The surface in question is a mostly helical patch on 8-amino-7-oxononanoate synthase from Cytophagia, an enzyme of biotin synthesis. Nonpolar side chains lie there among polar and charged ones, and a 63-residue minibinder with three helices covers the patch. Every structure and outcome here comes from prediction, and no affinity has been measured.

Target sequence: MSKIQQYLVDQLEIRRKDGLLRSLQHVDHFIDFCSNDYLGLAKNQELNQLITKDFENWLAQNNGQIPINGATGSRLISGNNSLVENFEIACAQIHHAEAALLFGSGFEANLGLLSSISQADHIVFCDQLLHASIIDGIRLGKGKKVIFKHNDWEALSTELAKYPHQTKWVVVESIYSMDGDQAPLQKYIELKQLYDFELIVDEAHSGGVHGFKGAGLVQELGLVEQVFARVITFGKAWGNAGAVVLGSQALRQYLINFARSFIYSTGPTPAHICALLTTLHFIQIQDELREKLKKNITFFQEHNSHPNWGKSQSAIQTFIVPGNQEVRRIAQVAQEKGFGLKPIVYPTVPKEEERIRITLSALTQQKDMLDLIQLLESNI

Starting binder sequence: MDFFSEFFALMTALAGIKDTSETFKKLMKYYERFRDDGGQSFSPEEKEDALRLARELVKKYYR

In silico complex, binder last:
């Protein structure tokens, strides 16, 4: 083995010893409590049939000028066309935004947005529990990062007051992936009346689920015009892939010129954009699925009783199991019984706040919820 | 003109909207045919009329 190969092995061994080694696993045989498929759209046969039909119809209309398989270049070179631009227009309209720019994933959208918008003399205020991918985007940007205590709008107000003359950005999630709780968005908007800053909201966990026709929590609260940028991710409730940054026409043009994850990425395939258009139509009319998810959340909350359950009102539910070793043990017990779930360990969450993270969906069965609750509560 | 892409996107913006106007009823008849064949049966005149009606209604609801 070469010295470089031995170096790689040694680094992996350090992670193994620390209990942080990752592996890829097949999960298709589990009862799903770990995916973010909140409306069951990733497995929806009606949606799949519509996607197939719509793409076949697009192919029949294609005169050979647009590639049918891959874009083979970035949107700045060869990968732009009317299909993707019309998707962006419709997506912006549905979400009550002036414009939208498509990225390949929520990670690429967050990276492109957050690494490009700030200058060295800007301040970027970050909620303590922001997802690591959002933090990574902020770190690649030029602005100074200031972390504030989770959902603590008073602490944020104190930090904002320290920078009265600088350009300021506040970055939050509408629904947090770790705790499943909501950001106090209305409080942050009230702070805009006292301090000069712009608000950026990642709606990965609220898009498709919250708001009129699934337009997100910001839209549900009537706050779209007060938020500088929103990120809607299609890899969760939408059951697909990709993301958009929603905002002004000026923001869209800015990101086309400065967001490296957009500029240097191969453009989307026609099959993918047709699927997103079909899904954009489909998800708007799924009030029944949104209500079924809501009923499942209520059922789960009414049937758990242990104080270690979190207080989430969303599809994301948490069961606190202090200690990395213990939370892994309980997760393994649940997996041996056929439940697909994952432990969240220190340092991803604070010590003594290690947890089983559970996601509910419109497809979740009441019996499976009861069995899981019983299993977790009896093994703690 | 990419009729498919524009018309599909416009109709996606109008998904689930309830409207009793004659404009909306005519547009929905175009949309039914579009869902069947992607607009392959549309004459050039029908394509232009469908786009005109769809744009008008999107502007009504998404000013």

The binder's first helix lays Phe4 against the target's Asn57, Trp58 and Gln61, and Phe8 against its Asp54, Leu277 and Thr278. The second helix reaches the target's Lys53, Asp54, Asn57 and His281, while the third rests Tyr62 on the target's Gln93 and Ile94. Each variant is compared with the working design, the best one so far, which at first is the starting binder.

What happens when the binder's first helix takes Ser5→Pro and Ala13→Ser? Ser5 rests on the target's Leu83, and Ala13 only grazes its Gln93, Ile94 and Gln284. The variant is a better predicted binder and becomes the working design. Pro5 lies against both Ser82 and Leu83, and the new hydroxyl-bearing Ser13 hydrogen-bonds to Gln93. Either the wider contact or the added bond could account for the gain.

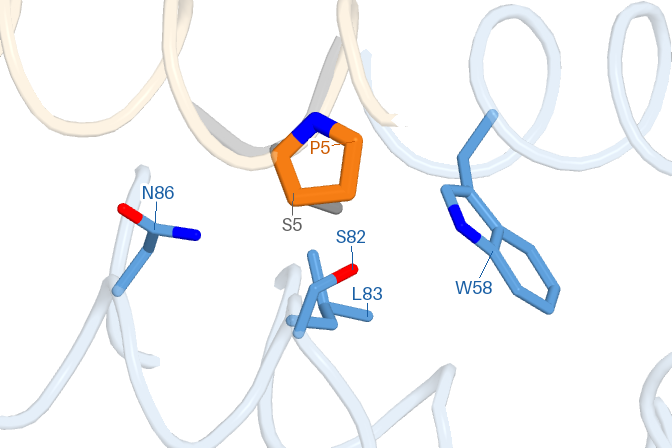
Ser5→Pro beside the target's Ser82, Leu83 and Asn86, with the old side chain in gray, the new one in orange and target residues in blue. Here and below, any dashes link polar atoms that lie close in one sampled model; the description keeps to bonds found in a majority of the models.

How does the binder fare with Phe4→Met and Arg35→Met? Phe4 sits against the target's Asn57, Trp58 and Gln61, while Arg35, on the second helix, makes backbone hydrogen bonds with Lys53 and Asn57 in the current model. The predicted loss is large. No reliable pose emerges, so the new contacts are unknown. Giving up an aromatic ring beside Trp58 and a positive charge near Asp54 could each be costly.

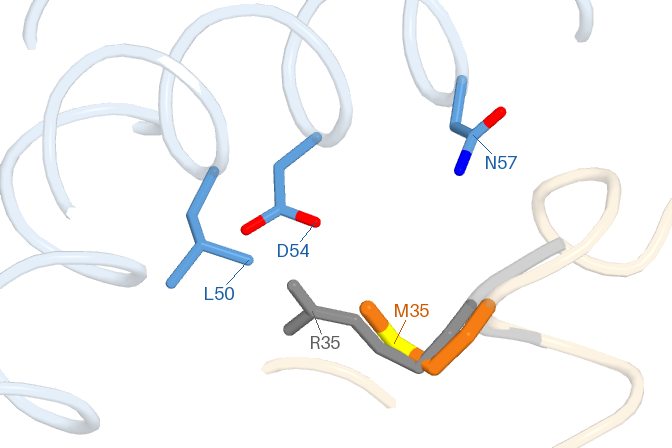
Arg35→Met, with the variant laid onto the earlier design's pose, near the target's Leu50, Asp54 and Asn57.

What about Pro5→Ser together with Thr12→Ile? Pro5 touches the target's Ser82 and Leu83. Thr12, further along the first helix, lies on Leu280 and His281 and has a backbone hydrogen bond to Gln284. This variant is predicted to bind worse, and the working design stays. Ser5 hydrogen-bonds to Asn86 and Ile12 additionally reaches Ile94 and Leu277, but the binder's Asp2 leaves Ser82, and its Ala15 no longer nestles against His281 and Gln284. The helix may be seated differently, though the cause cannot be pinned on either mutation.

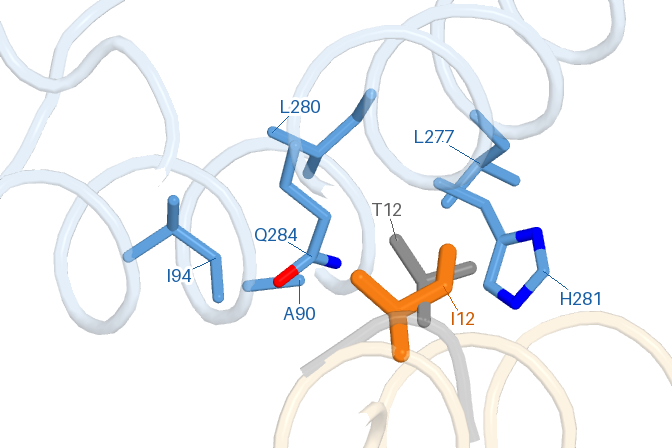
Thr12→Ile among the target's Ile94, Leu277, Leu280 and His281.

Does it matter if the binder takes Ser13→Leu and Asp36→Glu? Ser13 holds the hydrogen bond to the target's Gln93, and Asp36, at the end of the second helix, only brushes Lys53 and Asn57. Predicted affinity is essentially unchanged, and neither mutation is kept. Leu13 spreads over Ala90, Gln93 and Ile94, and Glu36 makes a backbone hydrogen bond with Lys53. Nonpolar contact may be standing in for the serine's bond.

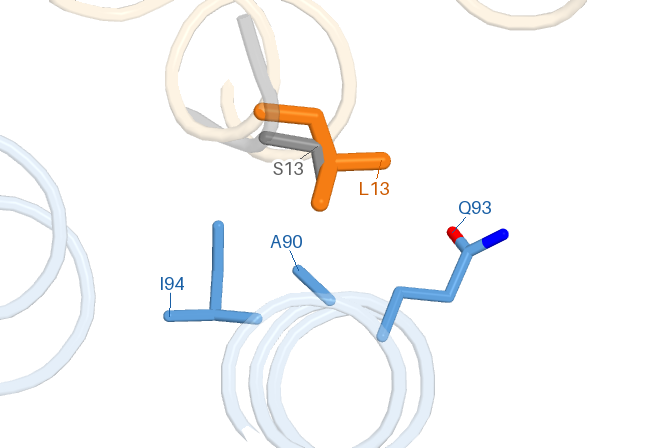
Ser13→Leu next to the target's Ala90, Gln93 and Ile94.

And if Pro5→Ser is paired with Tyr31→Phe? Pro5 still rests on the target's Ser82 and Leu83, while Tyr31, on the binder's second helix, hydrogen-bonds to His281. The predicted effect is positive, and both mutations enter the working design. Ser5 contacts Ser82, Leu83 and Asn86, although the binder's Asp2 loses touch with Ser82. Phe31, lacking the hydroxyl, lies against His281. Since Ser5 also appears in an earlier variant that falls short, the plain ring is the likelier source of the gain, but it is not tested alone.

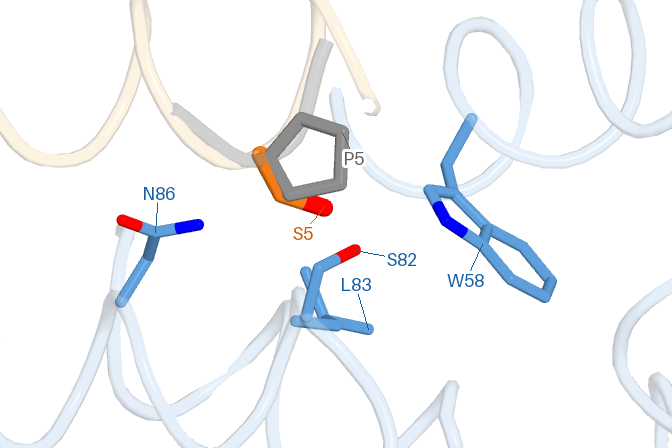
Pro5→Ser alongside the target's Ser82, Leu83 and Asn86.

What follows from the conservative pair Arg35→Lys and Val58→Ile? Arg35 now forms a salt bridge with the target's Asp54 and a backbone hydrogen bond with Asn57. The binder's Val58, on the third helix, scarcely reaches Gln93. The result is a poorer predicted binder, which is set aside. Lys35 keeps both interactions and Ile58 remains marginal, so the contacts do not explain the drop. Arginine's broad guanidinium group may suit the site better than an amine, or the larger isoleucine may disturb the binder itself.

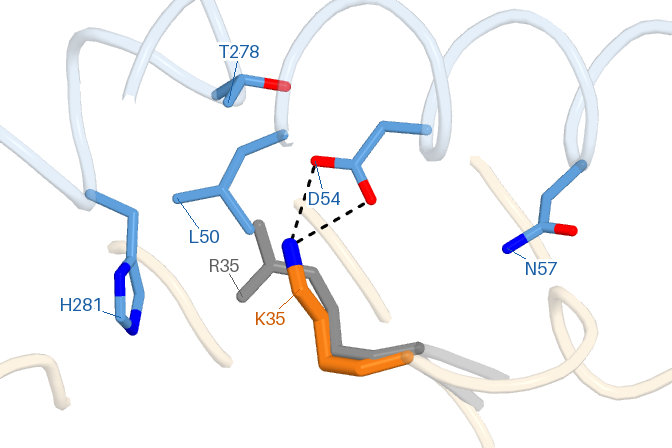
Arg35→Lys near the target's Asp54 and Asn57.

Where do Glu6→Gly and Phe31→Tyr lead? Glu6, on the first helix, makes only glancing contact with the target's Asn86, and Phe31 leans on His281. Predicted affinity is far lower, so the working design is unchanged. Tyr31 recovers its hydrogen bond to His281, and Gly6 stays at the fringe. The result fits a preference for phenylalanine at 31, but flexible glycine tends to destabilize helices and may explain much of the loss.

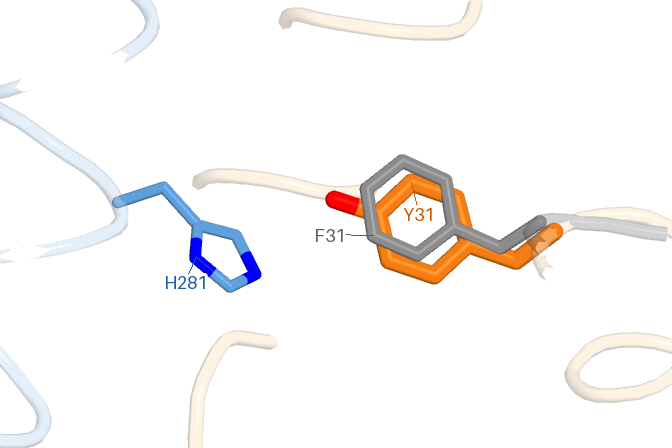
Phe31→Tyr beside the target's His281.

How do Thr12→Val and Asp36→Gly play out? Thr12 sits on the target's Leu280 and His281 with its backbone bond to Gln284, and Asp36 has a backbone hydrogen bond with Lys53. The variant is predicted to bind better and takes over as the working design. Val12 keeps the threonine's contacts and adds Ala90 and Leu277, while Gly36 preserves the bond to Lys53. Valine is shaped like threonine but has a methyl in place of the hydroxyl, which plausibly suits these largely nonpolar neighbors. Glycine is often comfortable at the end of a helix and may contribute too.

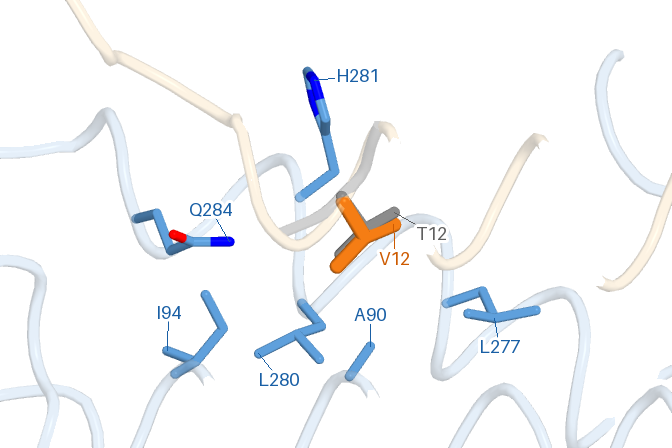
Thr12→Val among the target's Ala90, Leu277, Leu280 and His281.

What is the effect of Arg35→Gln with Gln40→Arg? Arg35 pairs with the target's Asp54 and bonds to Asn57, whereas Gln40, in the binder loop that follows, just skims Ala60 and Gln61. It is a predicted loss, and neither mutation is carried forward. Gln35 retains the backbone bond but cannot form the salt bridge, Arg40 remains peripheral, and the binder's Val12 slips off Ala90. The missing charge pair is a likely cause, although the lysine variant suggests that charge may not be the whole story.

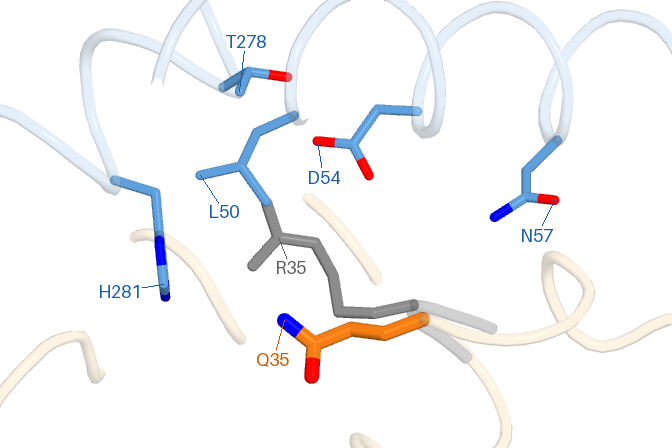
Arg35→Gln near the target's Asp54 and Asn57.

What comes of Val12→Ile and Ser13→Gly? Val12 contacts the target's Ala90, Leu277, Leu280 and His281, with a backbone bond to Gln284, and Ser13 bonds to Gln93. The predicted effect is roughly neutral, and the working design stands. Ile12 extends to Ile94, while Gly13 gives up the hydrogen bond and hardly meets the target. A gain at one position may offset a loss at the other, or both may matter little. Either way, isoleucine can be accommodated at 12, despite the earlier drop when it came with Pro5→Ser.

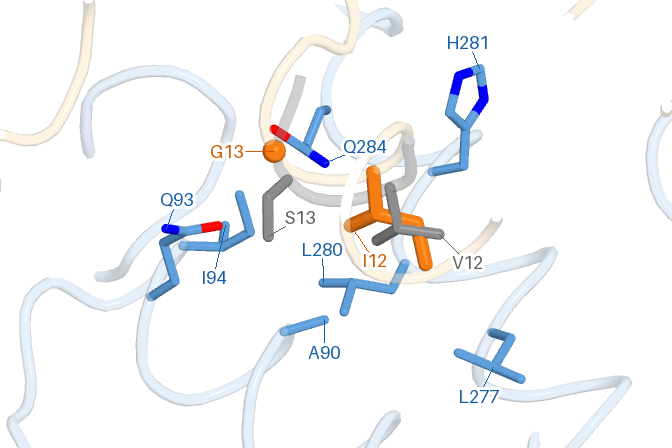
Val12→Ile and Ser13→Gly facing the target's Ala90, Gln93, Ile94 and Leu277.

Suppose the same positions take Val12→Pro and Ser13→Asn: what then? Again the valine starts among the target's Ala90, Leu277, Leu280 and His281, and the serine is bonded to Gln93. This variant is a much poorer predicted binder and is dropped. Pro12 keeps Leu280, His281 and the bond to Gln284 but loses Ala90 and Leu277, and Asn13 touches Gln93 without a hydrogen bond. Proline is the stronger suspect, since it lacks the backbone amide hydrogen a helix needs. It is tolerated at position 5, probably because that lies near the start of the helix.

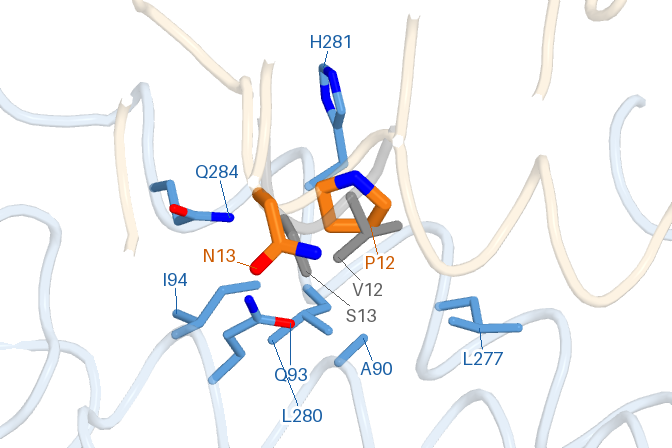
Val12→Pro and Ser13→Asn near the target's Gln93, Leu280, His281 and Gln284.

How does the interface respond to Val12→Leu and Arg35→Leu? Val12 occupies its site by the target's Leu277 and Leu280, and Arg35 holds the salt bridge to Asp54. The predicted effect is strongly negative, and the working design remains. The variant cannot be placed on the target with confidence. Leucine branches further from the backbone than valine and may fit poorly at 12, while at 35 it offers Asp54 no partner. The earlier variant with a nonpolar residue at 35 also lacks a dependable pose, which casts suspicion on that position.

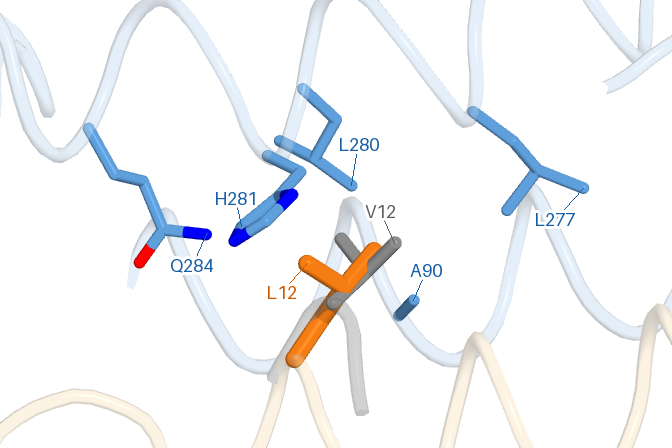
Val12→Leu among the target's Ala90, Leu277, Leu280 and His281.

What happens with Ala15→Leu and Phe31→Ala? Ala15, in the loop after the binder's first helix, touches the target's His281 and Gln284 and makes a backbone hydrogen bond with Lys213. Phe31 also rests on His281. The variant is predicted to bind far worse and is not kept. Leu15 retains the alanine's contacts and adds Ile285, but Ala31 has no lasting contact with the target. Elsewhere, the binder's Ser5 leaves Ser82, Val12 leaves Ala90, and the backbone bond of Arg35 moves from Asn57 to Lys53. Removing the ring probably leaves a gap beside His281, though crowding by Leu15 could also shift the binder.

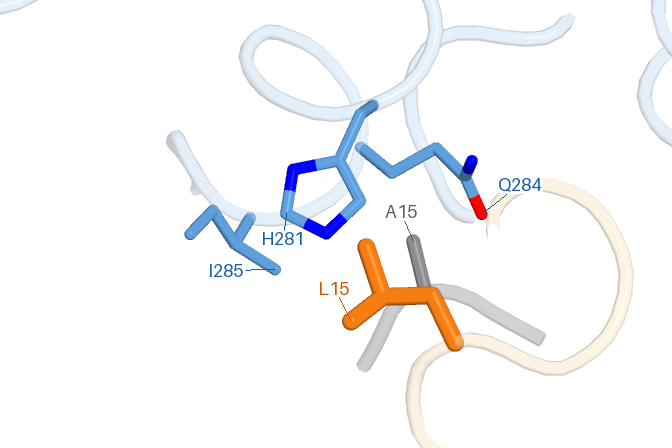
Ala15→Leu next to the target's His281, Gln284 and Ile285.

The best design overall is the working design reached with Thr12→Val and Asp36→Gly. It also carries Ala13→Ser and Tyr31→Phe, with position 5 back at serine, and its predicted affinity is far higher than that of the starting binder, with a confidently modelled interface.

Final binder sequence: MDFFSEFFALMVSLAGIKDTSETFKKLMKYFERFRGDGGQSFSPEEKEDALRLARELVKKYYR

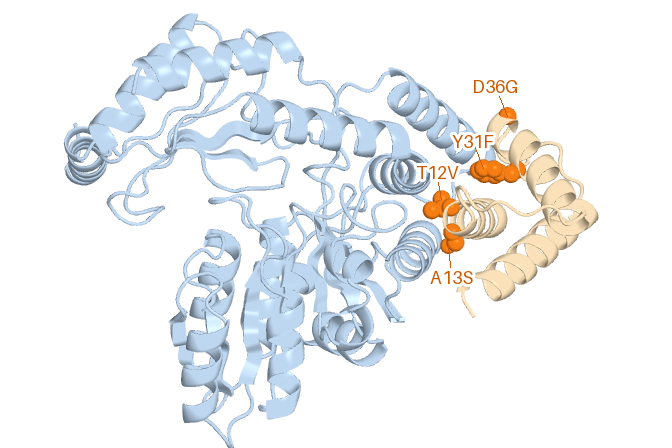
The final complex, with the target in pale blue, the binder in pale orange and the side chains that differ from the start as orange spheres.

For this target, the predictions favor a binder with a nonpolar center: valine, or perhaps isoleucine, at 12 against the target's Ala90, Leu277 and Leu280, and phenylalanine at 31 against His281. They also favor arginine at 35, facing the target's Asp54. The best design keeps Phe4 on the target's Trp58, Phe8 on Leu277 and Thr278, and a small Ala15 by Gln284, although Phe8 is never varied. Positions 5, 13 and 36 appear more forgiving, with Ser13 supplying a hydrogen bond to Gln93 and position 36 bonding to Lys53 through the backbone. Because the mutations come in pairs, each of these preferences is an inference. On the same footing, the predictions argue against replacing Arg35, especially with a nonpolar residue, removing the ring at 4 or 31, and putting glycine at 6 or proline at 12 in the first helix.